Client: The target is a LytTr family transcriptional regulator from Cytophagales, possibly just one domain: MRATVVTHPLSKGHVEKLAGQFSMSDLTLPFWGCRKKMPMHRIVRLEGEGNYTLFHFSDGSQLIVSLTLKKMESRLSPKVFARLHKKNIINLLYLDSVHPSQQQLSVSLINGDRVEVSRRKASRFIKHLKGFQQELSMLNTVEPVS

The starting antibody Fv is: VH: QVQLQESGPGLVKPSETLSLTCTVSGFSFSDYHLHWVRQAPGKGLEWLGVILMDGSTKYNTPFTSRLTISVDTSKNQFSLKLSSVTAADTAVYYCARTGLSLDFHWGQGTLVTVSS VL: EIVLTQSPDFQSVTPKEKVTITCRASQSVGILLHWYQQKPDQSPKLLIKHTSRSVSGIPSRFSGSGSGTDFTLTINSLEAEDAATYYCQQLHSFPVTFGQGTKLEIK

Folding the sequences together gives this model.
Amino acid sequence: MRATVVTHPLSKGHVEKLAGQFSMSDLTLPFWGCRKKMPMHRIVRLEGEGNYTLFHFSDGSQLIVSLTLKKMESRLSPKVFARLHKKNIINLLYLDSVHPSQQQLSVSLINGDRVEVSRRKASRFIKHLKGFQQELSMLNTVEPVS
Amino acid sequence: QVQLQESGPGLVKPSETLSLTCTVSGFSFSDYHLHWVRQAPGKGLEWLGVILMDGSTKYNTPFTSRLTISVDTSKNQFSLKLSSVTAADTAVYYCARTGLSLDFHWGQGTLVTVSS
Amino acid sequence: EIVLTQSPDFQSVTPKEKVTITCRASQSVGILLHWYQQKPDQSPKLLIKHTSRSVSGIPSRFSGSGSGTDFTLTINSLEAEDAATYYCQQLHSFPVTFGQGTKLEIK
Repeated sequence: MRATVVTHPLSKGHVEKLAGQFSMSDLTLPFWGCRKKMPMHRIVRLEGEGNYTLFHFSDGSQLIVSLTLKKMESRLSPKVFARLHKKNIINLLYLDSVHPSQQQLSVSLINGDRVEVSRRKASRFIKHLKGFQQELSMLNTVEPVS
Repeated sequence: QVQLQESGPGLVKPSETLSLTCTVSGFSFSDYHLHWVRQAPGKGLEWLGVILMDGSTKYNTPFTSRLTISVDTSKNQFSLKLSSVTAADTAVYYCARTGLSLDFHWGQGTLVTVSS
Repeated sequence: EIVLTQSPDFQSVTPKEKVTITCRASQSVGILLHWYQQKPDQSPKLLIKHTSRSVSGIPSRFSGSGSGTDFTLTINSLEAEDAATYYCQQLHSFPVTFGQGTKLEIK
């Protein structure tokens, strides 16, 4: 059975307001001899690869940094970002649907990515998601457009 | 879509300055690093240098005394000047940019021949 | 400067065979190594980025592996259109460097 999570289409202004509510400040990330400031809310997913982290952004662009996923996790908003797997962190604002299964929970993101949820993290993820959806529902009823 | 296009004279006399321009479109080049790479006929790829998004430059060691890379943001162009050229500088010259995932997007290349 | 040494320099290969090209770095580049294909009169074409990450539009017969100093490009079941020169590129540190190239020809 599939449970559908409805993510709201977010304007830039609404996303920025939610960023404040969920402690989603800018990140300063290395970019090959320079530093690049990136809004955290633009991150759709982080993917670990050895000692590197690959960022997937909402505009389809990517950034690679020489920091582990564990180190990057500590710099993210824990209300909004969920570690689903040893190699994947997702931004719950971009969650499209959750695919329950007796064997393996997985999710689909708005950008089309499909990510598995490890067995060890499944219960914590569902609890986290329910709390996030409740907070998001309350915020949307107060300020859905401006 | 991202495009980079080299332009400049195809023939340069020895001892003169080789000047090339790369015209870009499809991205703000102030957010990217911009490179020049060359390839002599029948030879491998040789990185010449980069101008970083903050305007600083890094040049490959053999070229530090002869190479200048600069940008003209009003024209969406960046350029290469290589002074005191010899026949050894005959090559196809590529401009390229580095994306955030450290991948190069290459121009089509332009052949420059150094000959009297 | 990080020197990249490819092996072999040249290989003549029968179609449908597996081809392996190696790239050895003089010091660790982590996973920041790319593979390119170049045909005559063309720009280098990205095949594999970050050691093993696939690139859109590239046939699945191309794969990459390795880390640190030892890297491999594999072409499973070579096709005639794969005749080209192949280069590795490191982006770990300045200066950006390339391997000397591996030329593949079809027998």

Where does it sit?

Consultant: On a site made mostly of strands. With each chain numbered sequentially, the heavy chain covers target Phe31, Cys34, Lys36 and the strand from Gln62 to Ile64. The light chain reaches target Glu47, Glu49, Tyr52 and Leu54, and both chains surround Trp32, in a target loop. These structures and all the binding effects, however plausible, are computed rather than measured.

Client: What does light Ile31 to Leu do?

Consultant: Predicted binding is reduced. In CDR-L1, either side chain rests against target Glu49 and Tyr52. Heavy His33 loses its hydrogen bond to the backbone of target Trp32, but the contacts give no clear explanation.

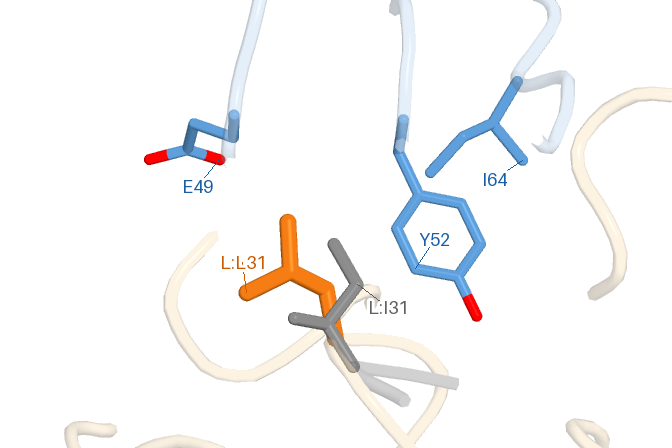
Light Ile31 to Leu near target Glu49, Tyr52 and Ile64, with the old side chain gray, the new one orange and the target's residues blue. These views use one predicted model apiece and draw its polar contacts as dashes; a bond that most other predictions lack is treated as absent in the text.

Client: And heavy Leu100 to Ile?

Consultant: The modelled interaction gets much weaker. This CDR-H3 leucine lies against target Phe31, Lys36 and Leu63, while its backbone hydrogen-bonds to that of target Ile64. The mutant cannot be placed reliably. Isoleucine branches at the beta carbon, right beside the backbone, which might disturb that pairing.

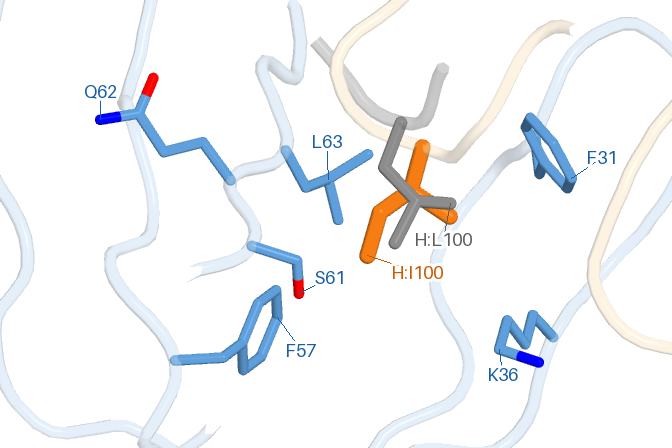
Heavy Leu100 to Ile, with target Phe31, Lys36, Gln62 and Leu63.

Client: How about heavy His33 to Ile?

Consultant: Predicted binding is sharply reduced. The CDR-H1 histidine hydrogen-bonds to the backbone of target Phe31 and Trp32, and contacts both residues and Cys34. Isoleucine still meets the aromatic pair, but its side chain cannot hydrogen-bond and it misses Cys34.

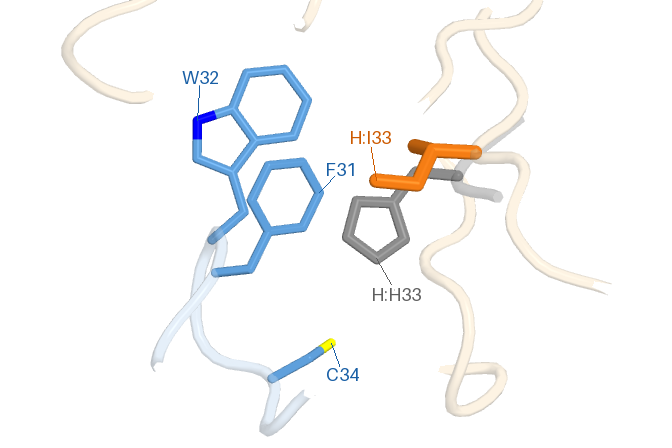
Heavy His33 to Ile, with target Phe31, Trp32 and Cys34.

Client: What happens with heavy Leu52 to Val?

Consultant: That swap makes the modelled interaction far weaker. Leucine in CDR-H2 sits against target Cys34, whereas valine only grazes Cys34 and Trp32. Heavy His33 also loses its bond to target Phe31 and its contact with Cys34, and heavy Thr98 leaves target Trp32. The longer side chain probably supports this whole patch.

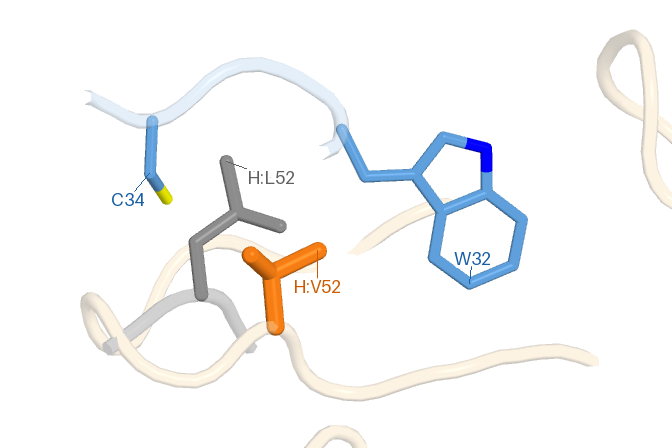
Heavy Leu52 to Val beside target Trp32 and Cys34.

Client: Heavy His33 to Ser?

Consultant: Predicted binding is greatly reduced. Serine merely brushes target Phe31 and Trp32, without histidine's hydrogen bonds. A polar group is apparently not enough when the side chain is this short.

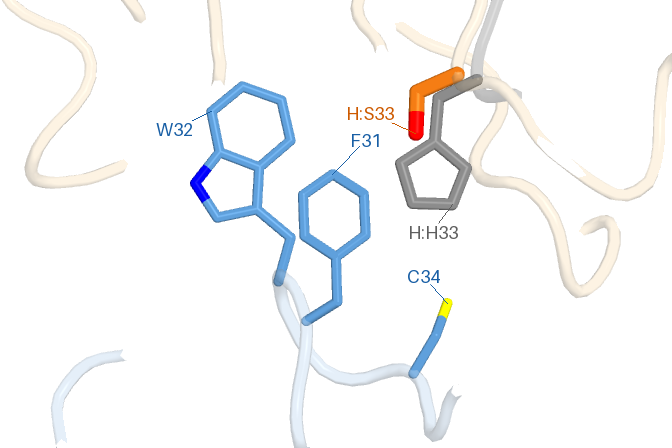
Heavy His33 to Ser, with target Phe31, Trp32 and Cys34.

Client: What about light Leu32 to Phe?

Consultant: The modelled interaction gets weaker. This CDR-L1 position still contacts target Tyr52 and Ile64, but heavy Leu102 loses target Ile64, and heavy His33 loses its bond to target Trp32. The larger ring may crowd a spot where both chains meet the target.

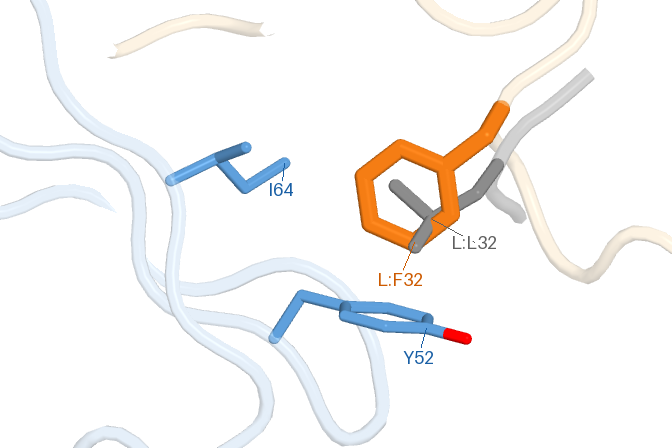
Light Leu32 to Phe beside target Tyr52 and Ile64.

Client: And heavy His33 to Thr?

Consultant: This mutant's predicted binding is much reduced, with no dependable placement from which to read contacts. Taken with isoleucine and serine, it suggests that histidine supplies both the reach and the hydrogen bonding that suit the backbone around target Phe31.

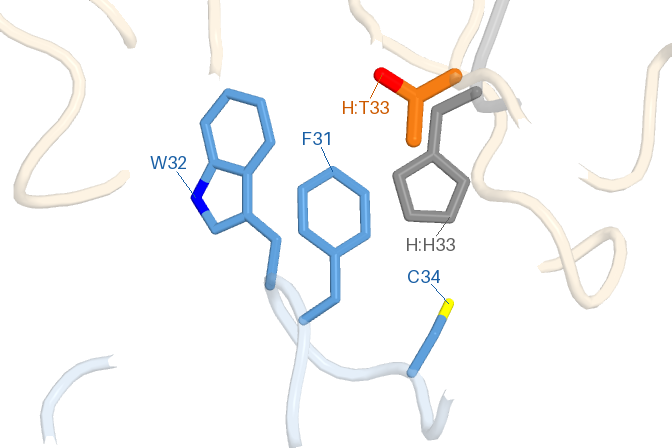
Heavy His33 to Thr, with target Phe31, Trp32 and Cys34.

Client: What does heavy Gly99 to Ile do?

Consultant: Predicted binding is improved, and this mutant replaces the starting design as the parent sequence. Like glycine, the CDR-H3 isoleucine only skims target Phe31. The changes are elsewhere: heavy Asp31 gains a backbone hydrogen bond with target Lys36, and heavy Phe104 meets target Trp32, although heavy His33 loses its bond to that tryptophan. Replacing flexible glycine may steady the loop.

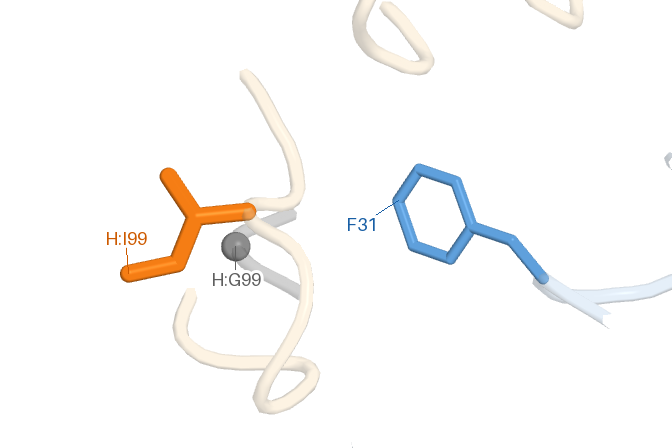
Heavy Gly99 to Ile near target Phe31.

Client: On that parent, how does heavy His35 to Tyr fare?

Consultant: The modelled interaction gets far weaker. His35, in CDR-H1, lines the pocket around target Trp32. The mutant's position on the target is uncertain, so crowding by the larger tyrosine is only a plausible guess.

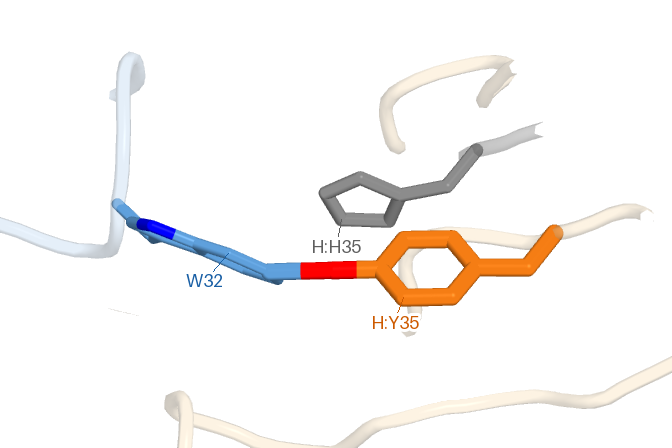
Heavy His35 to Tyr beside target Trp32.

Client: Heavy Asp31 to Met?

Consultant: It reduces predicted binding. The CDR-H1 aspartate has a salt bridge and a backbone hydrogen bond with target Lys36, while uncharged methionine makes only glancing contact with Lys36 and Phe31. Heavy Met53 also leaves that lysine. At target Trp32, heavy His33 regains its bond, but the heavy Phe104 contact and the light Leu91 hydrogen bond disappear. The missing charge pair is the likeliest cause.

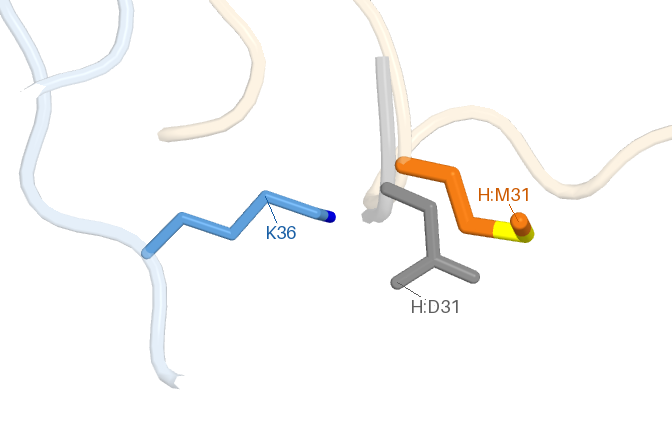
Heavy Asp31 to Met beside target Lys36.

Client: How about heavy Leu102 to Ile?

Consultant: Here the modelled interaction gets weaker. From CDR-H3, leucine spans target Phe31, Trp32 and Ile64. Isoleucine is similarly hydrophobic but loses Phe31, so shape seems to matter.

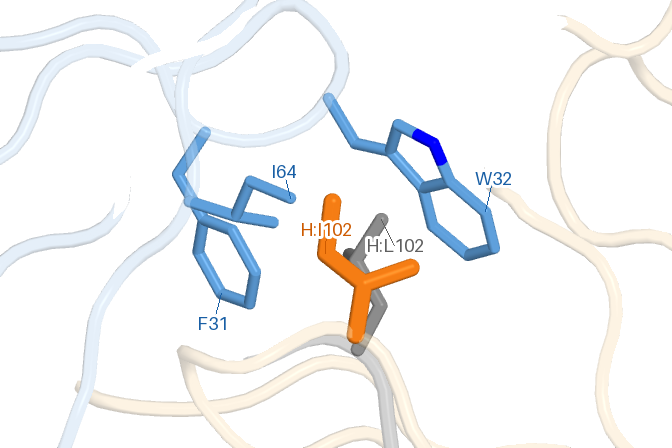
Heavy Leu102 to Ile among target Phe31, Trp32 and Ile64.

Client: What about heavy Leu100 to Ile, now with heavy Ile99 beside it?

Consultant: Predicted binding is again greatly reduced. Isoleucine keeps leucine's contacts with target Phe31, Lys36 and Leu63 and adds Gln62, but the backbone hydrogen bond to target Ile64 is gone. That fits the idea that beta branching disturbs pairing with the strand.

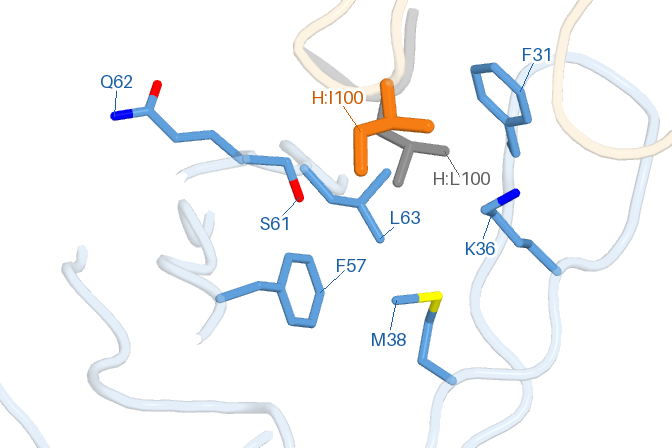
Heavy Leu100 to Ile, with target Phe31, Lys36, Met38, Gln62 and Leu63.

Client: What does light Leu32 to His do to the parent sequence?

Consultant: The modelled interaction gets much weaker. Leucine nestles against target Tyr52 and Ile64, while the mutant has no trustworthy placement. Alongside phenylalanine, this suggests that rings fit poorly here, and polarity may add to the cost.

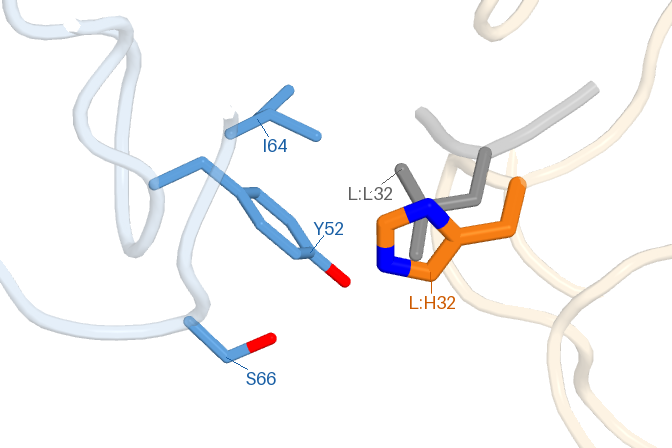
Light Leu32 to His, with target Tyr52, Ile64 and Ser66.

Client: And heavy Leu100 to His?

Consultant: The modelled interaction gets stronger, so the swap joins the parent sequence. Histidine keeps the contacts with target Phe31, Lys36 and Leu63 and the backbone bond to Ile64, perhaps because, like leucine, it is unbranched at the beta carbon. The contacts do not explain the gain itself: heavy Asp31 actually loses its backbone bond with target Lys36, and heavy Phe104 leaves target Trp32.

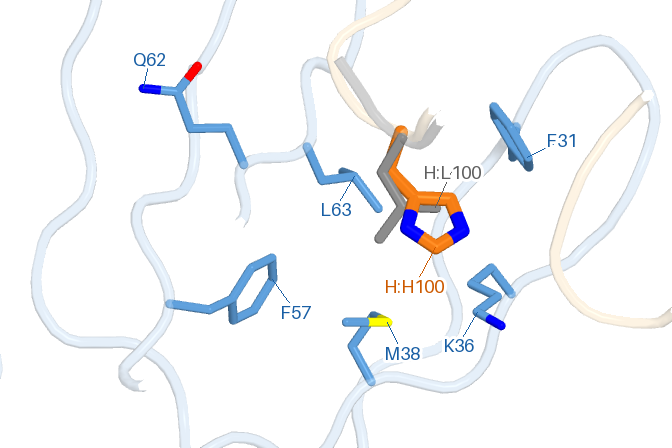
Heavy Leu100 to His, with target Phe31, Lys36, Gln62 and Leu63.

Client: Which design is best overall?

Consultant: The one with heavy Gly99 to Ile and heavy Leu100 to His, which has a confidently modelled interface and better predicted binding than the start: VH: QVQLQESGPGLVKPSETLSLTCTVSGFSFSDYHLHWVRQAPGKGLEWLGVILMDGSTKYNTPFTSRLTISVDTSKNQFSLKLSSVTAADTAVYYCARTIHSLDFHWGQGTLVTVSS VL: EIVLTQSPDFQSVTPKEKVTITCRASQSVGILLHWYQQKPDQSPKLLIKHTSRSVSGIPSRFSGSGSGTDFTLTINSLEAEDAATYYCQQLHSFPVTFGQGTKLEIK

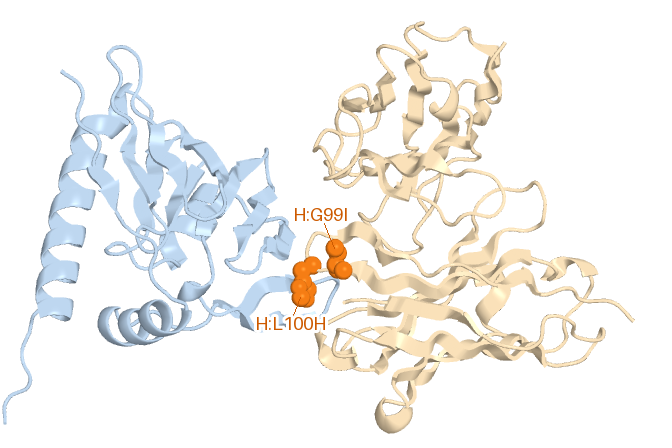
The final complex, with the target pale blue, the binder pale orange and the changed side chains as orange spheres.

Client: So what does this target want?

Consultant: The predictions favor a close fit around target Phe31, Trp32 and Cys34, with histidines at heavy 33 and 35 and leucines at heavy 52 and 102. They also favor aspartate at heavy 31 facing target Lys36, and leucine at light 32 against target Tyr52 and Ile64. In CDR-H3, they prefer isoleucine over glycine at heavy 99, and histidine at heavy 100 with its backbone paired to the target strand. They argue against beta-branched residues at heavy 33, 52, 100 and 102, serine at heavy 33, a larger ring at heavy 35, leucine at light 31 and rings at light 32.